# A nanobody against a helical face of an MmcQ/YjbR family protein

The surface covered by this nanobody lay across two helices and the adjoining loops of its target, an MmcQ/YjbR family DNA-binding protein. It was largely acidic, with a patch of leucine, methionine and phenylalanine beside the carboxylates.

Target sequence: MATEDDVRRICLSMPGVTERPSWGQPAWFAKTLMARMWEEGVGTVKTEEREALAAMRPDTFFWTPHHEQSPKLMLIRLDNIDVDELDELLQESYRIAGGRAG

Starting nanobody: QVQLVESGGGVVQPGRSLRLSCAASGFTLSKYGVGWYRQAPGKQRELVASIRRFLGLANYADSVKGRFTISRDNSKNTMYLQMNSLKPEDTAVYYCATAKFVPRQESIYDHWGQGTQVTVSS

Backbone model:
Amino acid sequence: MATEDDVRRICLSMPGVTERPSWGQPAWFAKTLMARMWEEGVGTVKTEEREALAAMRPDTFFWTPHHEQSPKLMLIRLDNIDVDELDELLQESYRIAGGRAG
Amino acid sequence: QVQLVESGGGVVQPGRSLRLSCAASGFTLSKYGVGWYRQAPGKQRELVASIRRFLGLANYADSVKGRFTISRDNSKNTMYLQMNSLKPEDTAVYYCATAKFVPRQESIYDHWGQGTQVTVSS
């Protein structure tokens, strides 16, 4: 199971990523926002496949009506994901947020 | 030596099936995300199908959904593309590829095969 600390560690391991608050919650930026805490135990990432991921694991991956106009933004219930899966998603989000390819 | 070798291409009539194979040697395929790409003459290479490394999600181009199936057999270190209901627009060179993701943002090395020709014509 993953935690906020896992999100922080993975994000900050990537070149040029900074942490700063967004709406009173931790957030991580490459060129643009790549991840943030939405609420306790729920973080956001960017992905090209949010509908397929949510269909595959709806107890883990979702979005809210607030996010309908941000089609690449997906929420993750961190208790329902392991660290390797989180790492894969954060690497994708880093690339979408303008990070170096990797 | 690290290598991906495609096989199973050929010339077939519309509506028929082919199964492409891609054998990996010199590395363990199950440690990578895998995909099939194709390139028709004068066009850019496009993704046909993929399976994510950890999440296991399969993804397909809209033009092949319901007709093509990607799979892998880790005991044979091989990935496959089952191509059913083939159409002339599926004619292309098909390449298998892998992607490794490194958490420290070191470059992900993509392994590519040399390609196998698929021609669908009457």
């Amino acid at each position: 199971m993953a935690t906020e600390d896992d999100v922080r560690r993975i994000c900050l391991s990537m070149p040029g990523v900074t942490e700063r608050p967004s709406w009173g919650q931790p957030a991580w930026f490459a060129k643009t926002l790549m991840a943030r805490m939405w609420e306790e135990g729920v973080g956001t990432v960017k992905t090209e496949e949010r509908e397929a991921l949510a269909a595959m694991r709806p107890d883990t991956f979702f979005w809210t009506p607030h996010h309908e106009q941000s089609p690449k933004l997906m929420l993750i219930r961190l208790d329902n994901i392991d660290v390797d899966e989180l790492d894969e998603l954060l690497q994708e989000s880093y690339r979408i947020a303008g990070g170096r390819a990797g | 030596q690290v290598q991906l070798v495609e096989s199973g291409g050929g010339v077939v009539q519309p509506g028929r099936s082919l199964r492409l194979s891609c054998a990996a040697s010199g590395f363990t395929l199950s440690k990578y995300g895998v995909g099939w790409y194709r390139q028709a003459p004068g066009k850019q290479r496009e993704l046909v199908a993929s399976i994510r490394r950890f999440l296991g999600l399969a993804n397909y181009a809209d033009s092949v959904k319901g007709r093509f199936t990607i799979s892998r057999d880790n005991s044979k270190n091989t990935m496959y593309l089952q191509m059913n209901s083939l159409k002339p627009e599926d004619t292309a060179v098909y390449y298998c590829a892998t992607a490794k993701f490194v958490p420290r943002q070191e470059s992900i090395y993509d392994h590519w095969g040399q390609g196998t020709q698929v021609t669908v014509s009457s």

All structures and binding changes here were predicted by computation, and none was measured. Numbering runs sequentially along each chain, without an antibody scheme. Each mutant was built on and compared with the baseline, the best design up to that point.

## CDR2 and CDR3 along the helices

The first mutant was R53H/F101H/E106S. In CDR2, Arg53 had grazed the target's Glu88; in CDR3, Phe101 had rested on target Gln91, and Glu106 had just reached target Gly102. The predicted grip loosened, and no reliable pose emerged. Losing the phenyl ring's packing may have mattered, but the three mutations could not be separated.

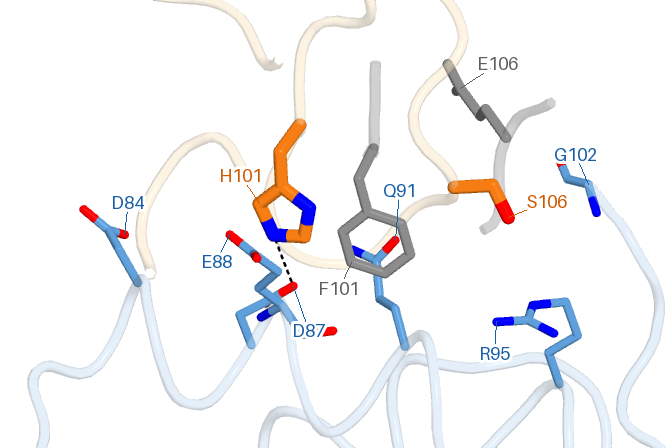
F101H and E106S near target Gln91, Arg95 and Gly102, with old side chains in gray, new ones in orange and target residues in blue. These views use one predicted model apiece and draw its polar contacts as dashes; the discussion ignores those that don't recur across predictions.

R53Y/N59K/F101E changed two of the same residues, along with Asn59, which had lain against target Glu49. Adding these mutations was expected to make binding far weaker. The binder's placement was uncertain, though removing an arginine and an aromatic contact together could have been costly.

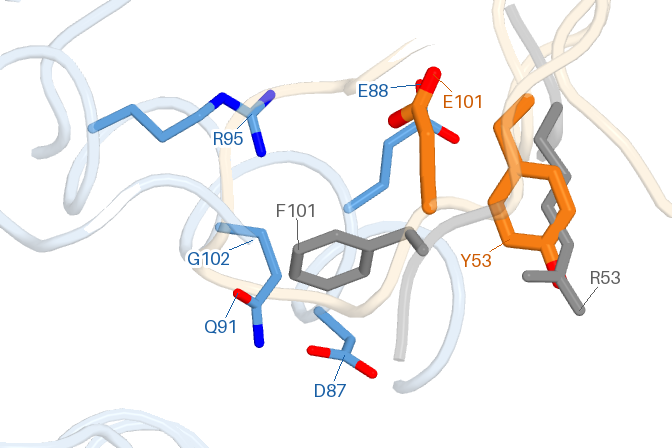
F101E and R53Y near target Glu88, Gln91 and Arg95, with the mutant laid onto the earlier design's pose.

P103L replaced a CDR3 proline that skimmed target Asp87 and Gln91. In the model, this mutant looked neither better nor worse than the baseline, and it was set aside. Leu103 settled against target Glu92 while binder Arg52 lost its salt bridge to target Glu88, so gain and loss may have cancelled.

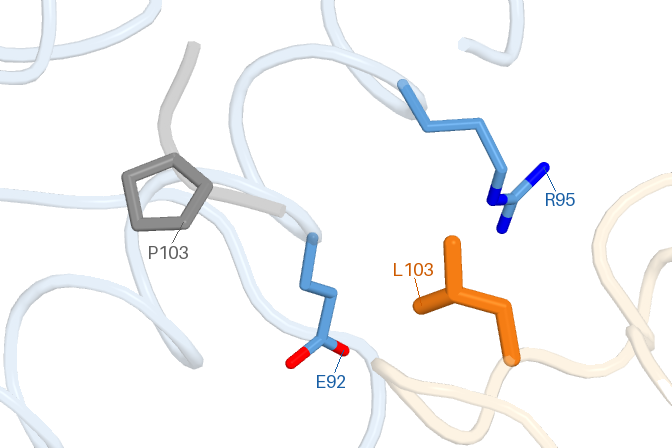
P103L beside target Glu92 and Arg95, with the old binder laid onto the new pose.

L57T changed the CDR2 leucine that lay across target Glu49, Ala52, Leu53 and Met56. Owing to this one mutation, the modelled complex weakened greatly and had no dependable geometry. Threonine is shorter and more polar, and probably could not cover that mostly hydrophobic patch.

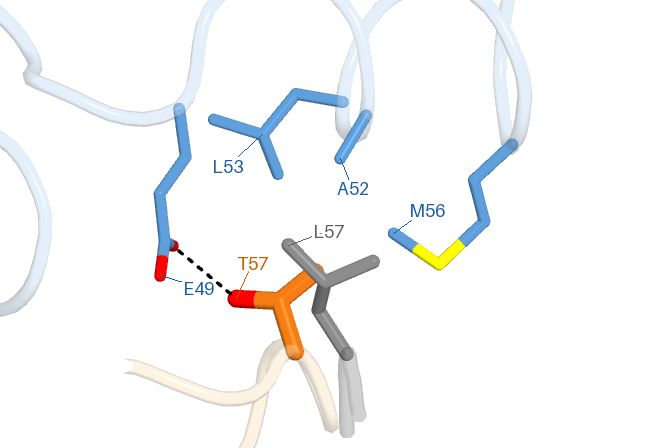
L57T facing target Glu49, Ala52, Leu53 and Met56.

I108T altered a CDR3 residue with no lasting target contact. Following the mutation, the complex showed essentially unchanged predicted binding, so the starting design remained the baseline. The pose shifted, bringing both Thr108 and Phe101 of the binder against target Arg95. Simply touching that arginine apparently offered little.

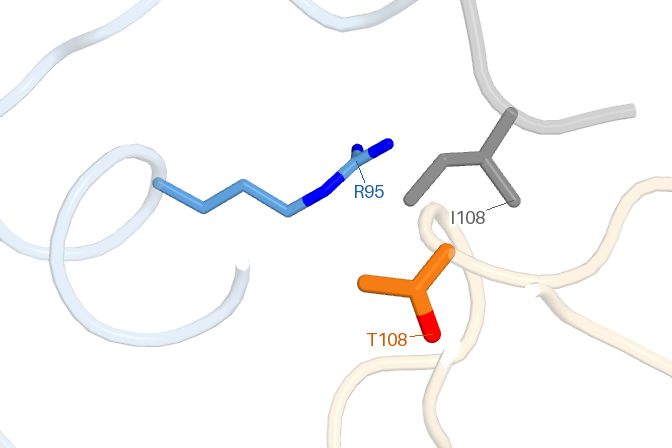
I108T next to target Arg95, with the old binder laid onto the new pose.

R52G/V102K removed an arginine that formed salt bridges with target Glu49, Glu88 and Glu92, and replaced a valine that brushed target Gln91. When the pair was applied, computed binding went down. No trustworthy pose resulted, but glycine has no side chain to offer three carboxylates, which seemed the likelier cause. The new lysine may also have contributed.

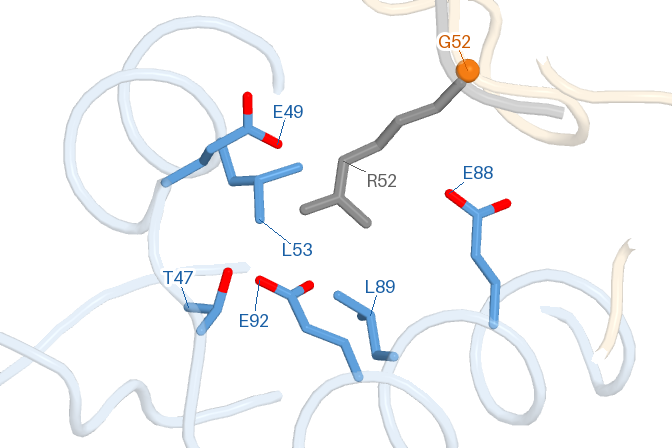
R52G among target Glu49, Glu88 and Glu92, with the mutant laid onto the earlier design's pose.

The binder was next altered by L57K/Q105Y, at the leucine covering target Ala52, Leu53 and Met56 and at a glutamine that scarcely met target Gln91. Its predicted hold became much looser, and its position was unresolved. Although Tyr105 confounded the comparison, a charged lysine on that patch plausibly suffered from its polarity, as threonine may have.

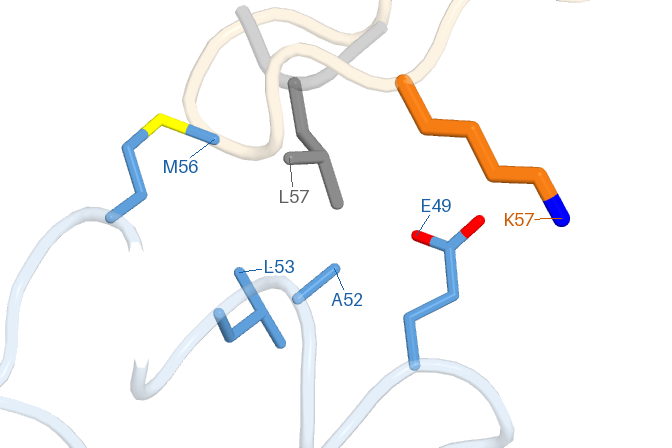
L57K opposite target Glu49, Ala52, Leu53 and Met56.

## The hydrophobic patch and target Arg95

In L55I/I108D, the old Leu55 had nestled among target Phe61, Glu85, Glu88 and Leu89, whereas Ile108 had no steady partner. Adding the pair was predicted to tighten binding, and this mutant became the baseline.

In a shifted pose, Ile55 reached target Leu53 and Met56 in place of Phe61, keeping its other contacts and the backbone hydrogen bond to Glu88. Asp108 formed a salt bridge with target Arg95, supplying the charge that threonine had lacked. Either the rearranged packing or the ion pair could have produced the gain, or both.

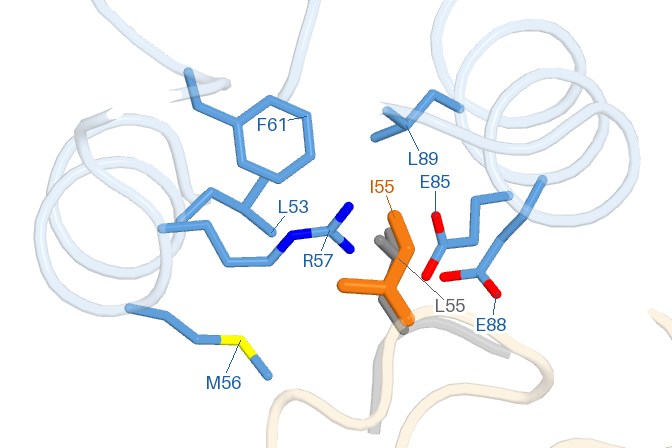
L55I among target Leu53, Met56, Phe61, Glu85, Glu88 and Leu89.

I55W/R104N replaced that newly seated isoleucine and a CDR3 arginine that was then paired with target Glu92. The mutant looked like a far worse binder in the model. Trp55 touched the same residues plus target Phe61 and made a hydrogen bond to target Glu85, but the backbone bond to Glu88 was gone, and Asn104 found no stable contact. The broader packing apparently could not repay these losses, and the indole may have been too bulky.

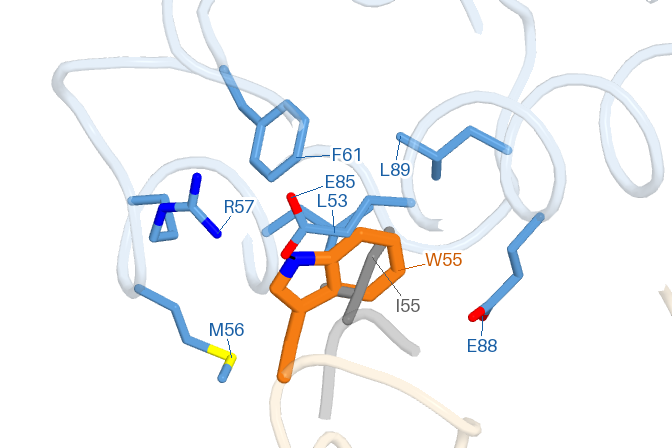
I55W surrounded by target Leu53, Met56, Phe61, Glu85 and Leu89.

## The CDR2 turn and the acidic ridge

F54V/G56P/F101L involved both loops. Phe54 had leaned on target Asp84, Glu85 and Glu88, Gly56 had grazed target Met56, and Phe101 had rested on target Gln91. With these mutations the modelled complex strengthened, and all three were carried forward.

Val54 kept the ring's contacts, Pro56 still only brushed Met56, and Leu101 lay against target Arg95. Binder Arg53 gained a backbone hydrogen bond to target Glu88, while Ile55 stopped packing against that residue. Proline may have stiffened the turn, and valine may have fitted the ridge more easily, but no mutation was isolated.

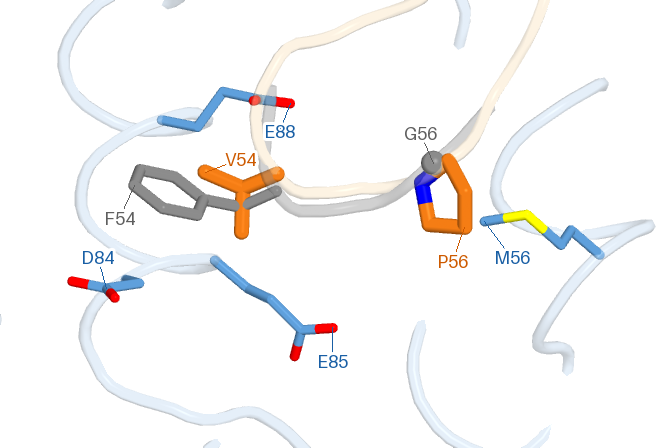
F54V and G56P alongside target Met56, Asp84, Glu85 and Glu88.

V54A shortened the valine lying on target Asp84, Glu85 and Glu88. Following this mutation, the complex showed improved predicted binding, and Ala54 joined the baseline. Alanine preserved the packing and the backbone hydrogen bond to Glu88, and neighbouring Arg53 gained a salt bridge to target Asp84. A methyl group seemed sufficient here, and the smaller side chain probably gave the arginine room to reach its partner.

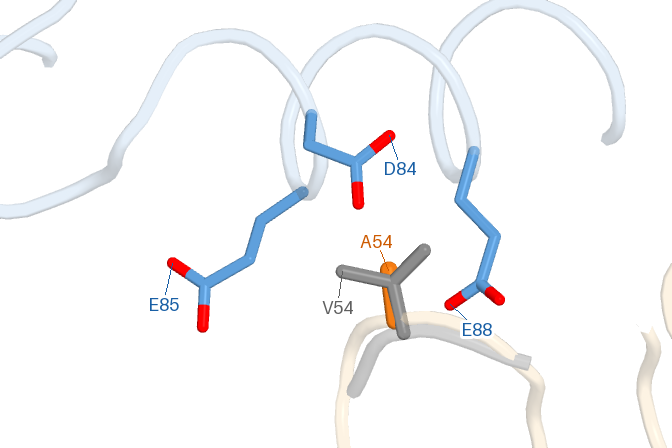
V54A against target Asp84, Glu85 and Glu88.

R53N/D108W removed two charges: Arg53 had paired with target Asp84 and Asp87, and Asp108 with target Arg95. With both mutations applied, computed binding fell. Asn53 kept just the backbone bond to target Glu88, and Trp108 lay against Arg95. Binder Asn59 also lost a hydrogen bond to target Glu49, and Val102 lost its contacts with target Glu88 and Arg95. Neutral contacts seemed a poor exchange for the salt bridges.

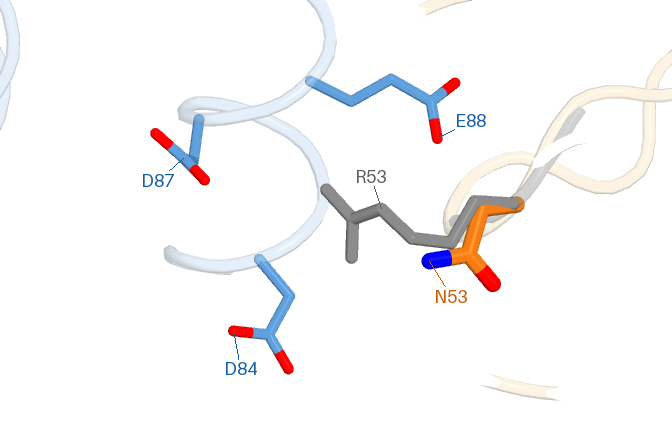
R53N near target Asp84, Asp87 and Glu88.

R52M/A54R effectively moved an arginine along CDR2. Arg52 had bridged target Glu49, Glu88 and Glu92, while Ala54 sat on the ridge at target Asp84, Glu85 and Glu88. The predicted grip loosened sharply.

Met52 retained only packing against Glu88. New salt bridges joined Arg54 to target Asp82 and Arg104 to target Glu49, but binder Arg53, Leu57 and Val102 let go of target Asp84, Met56 and Glu88, respectively. Where the positive charge sat appeared to matter, since the net charge had not changed.

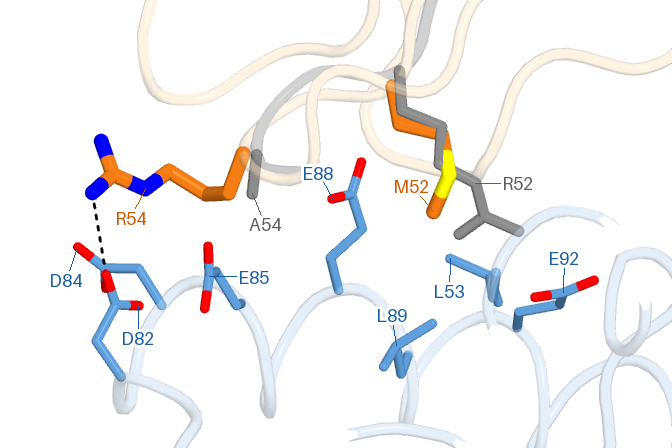
A54R and R52M with target Asp82, Asp84, Glu85, Glu88 and Glu92.

A54K/P56Y enlarged the same alanine and the proline, which in this baseline rested against target Met56. Adding the two was expected to weaken binding greatly. Lys54 kept the backbone bond to target Glu88 but ceded the packing there to Ile55, and it formed no salt bridge. Tyr56 hardly reached Met56, and binder Val102 lost its backbone bond to target Arg95. The turn probably accommodated the extra bulk poorly.

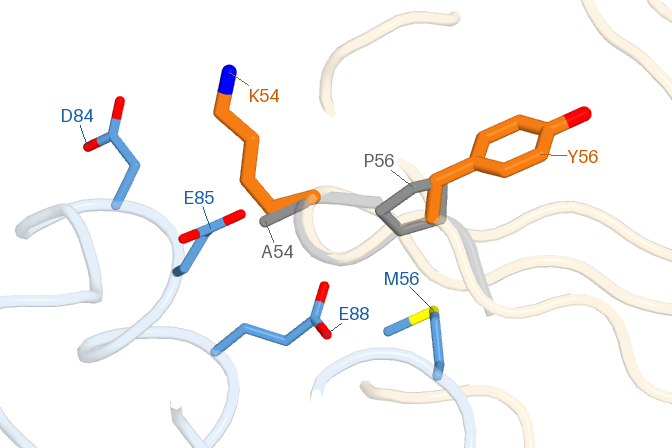
A54K and P56Y beside target Met56, Asp84, Glu85 and Glu88.

R52N/A54K again put lysine on the ridge, this time with asparagine replacing the arginine held among the target's three glutamates. The mutant looked far inferior to the baseline in the prediction and could not be placed with confidence. A short, neutral amide was unlikely to span those carboxylates, and the lysine evidently did not compensate.

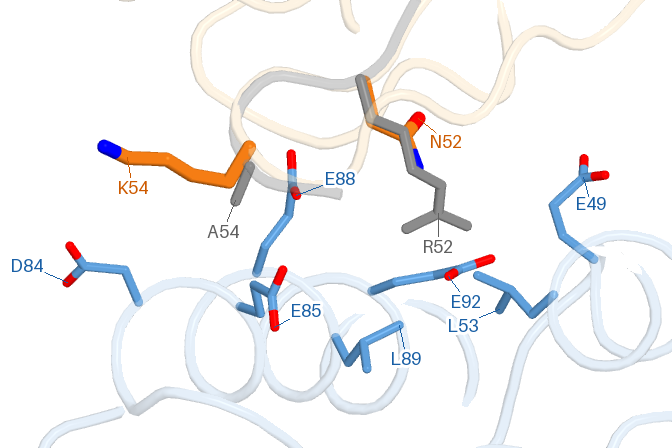
A54K and R52N near target Glu49, Asp84, Glu85, Glu88 and Glu92.

## Across the interface, from target Glu49 to Arg95

R52H/D108W changed a charged residue in each loop, Arg52 at the target's glutamate cluster and Asp108 opposite target Arg95. Owing to the pair, the computed complex weakened markedly, with no clear pose. Histidine is shorter than arginine and mostly neutral, and tryptophan is uncharged, so ion pairing was presumably lost at both sites.

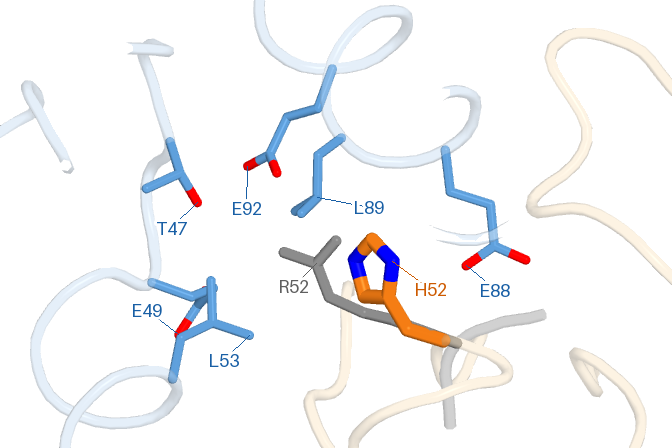
R52H facing target Glu49, Glu88 and Glu92.

R53Y/I55L/L57I replaced the arginine paired with target Asp84 and Asp87, and swapped isomers at the two residues covering target Leu53 and Met56. The complex then showed severely impaired predicted binding.

Tyr53 made hydrogen bonds to target Asp87 and Glu88, and binder Arg104 came against target Arg95. However, neither Leu55 nor Ile57 reached Met56, Ile57 also left target Ala52, and binder Arg52 lost its bridges to target Glu49 and Glu88. Side-chain branching may therefore have mattered on the patch, although the lost charge at position 53 was an equally plausible cause.

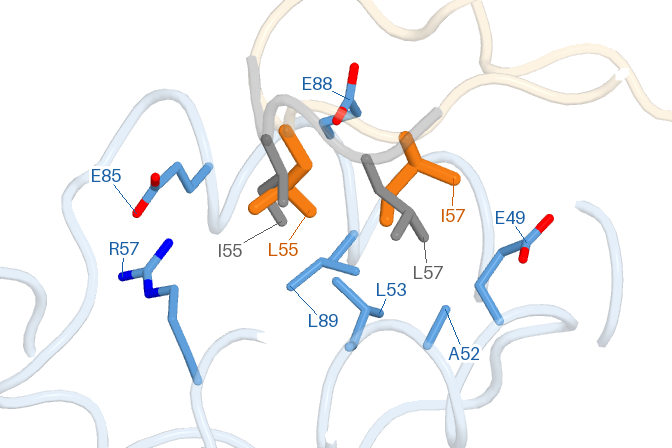
I55L and L57I among target Glu49, Ala52, Leu53, Glu85 and Leu89.

In P56F/N59Y/V102T, Pro56 had rested on target Met56, Asn59 had hydrogen-bonded to target Glu49, and Val102 had touched target Glu88 while making a backbone bond to Arg95. When the three were applied, modelled binding dropped. Both new rings merely grazed their partners, and Thr102 lay against target Glu92 instead. Binder Arg104 gained packing and a salt bridge with Glu49, apparently too little to offset the losses.

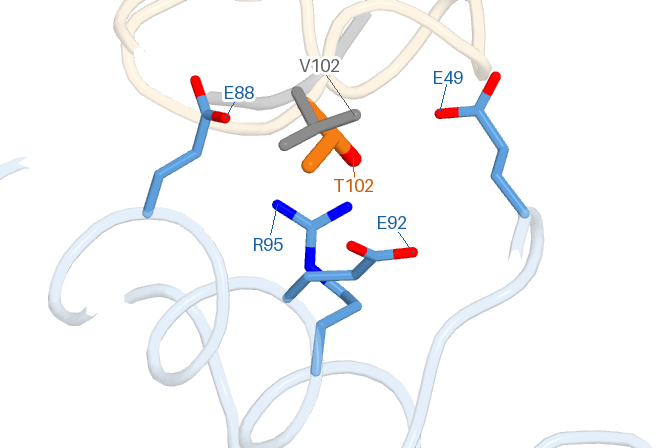
V102T with target Glu49, Glu88, Glu92 and Arg95.

A54H altered only the alanine on target Asp84, Glu85 and Glu88. The predicted grip was loosened. His54 kept the same contacts, but adjacent Arg53 lost its salt bridge to Asp84 and its backbone bond to Glu88. New packing by binder Arg53 and Ile55 on Glu88, and by Val102 on target Glu92, did not make up the difference. This supported the inference that bulk at position 54 disturbed the arginine beside it.

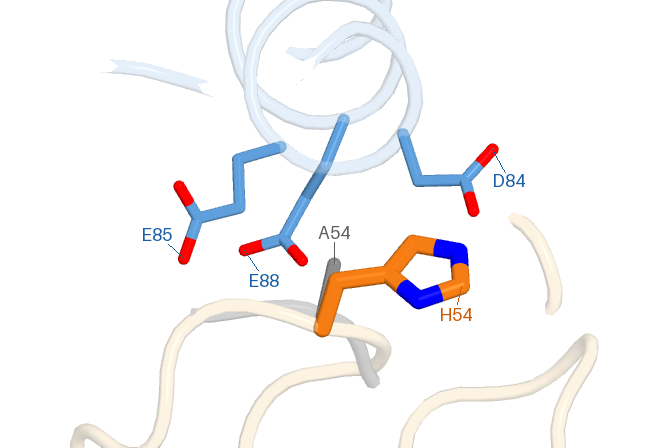
A54H against target Asp84, Glu85 and Glu88.

## The whole binding surface

The best design carried F54A/L55I/G56P/F101L/I108D. It was predicted to bind far better than the starting nanobody, and its interface was modelled with confidence.

Final nanobody: QVQLVESGGGVVQPGRSLRLSCAASGFTLSKYGVGWYRQAPGKQRELVASIRRAIPLANYADSVKGRFTISRDNSKNTMYLQMNSLKPEDTAVYYCATAKLVPRQESDYDHWGQGTQVTVSS

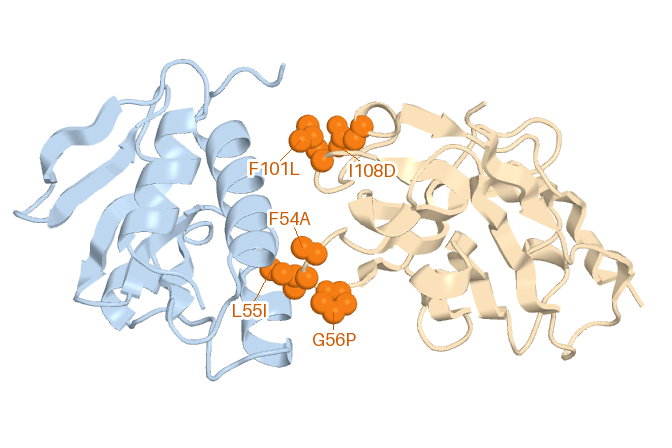
The final complex, with the target in pale blue, the binder in pale orange and side chains that differ from the start as orange spheres.

The predictions favored a binder whose CDR2 carried most of the interface. Arg52 met target Glu49, Glu88 and Glu92, Arg53 met target Asp84 and Asp87, and the backbone of positions 53 to 55 hydrogen-bonded to Glu88. Position 54 did best with a very small side chain. Aliphatic Ile55 and Leu57 covered the patch around target Leu53 and Met56, with a compact proline between them, while Asn59 offered a hydrogen bond to target Glu49. In CDR3, the favored arrangement surrounded target Arg95 with Leu101, the Val102 backbone and a negative charge from Asp108.

The clearest things to avoid, each shown by a single mutation, were a short polar residue at binder position 57 and extra bulk at 54. Combined mutants also argued, less directly, against removing the charges at 52, 53 and 108 or putting large rings at 55 and 56. On this surface, the predictions favored well-placed charges and closely fitting side chains over added size.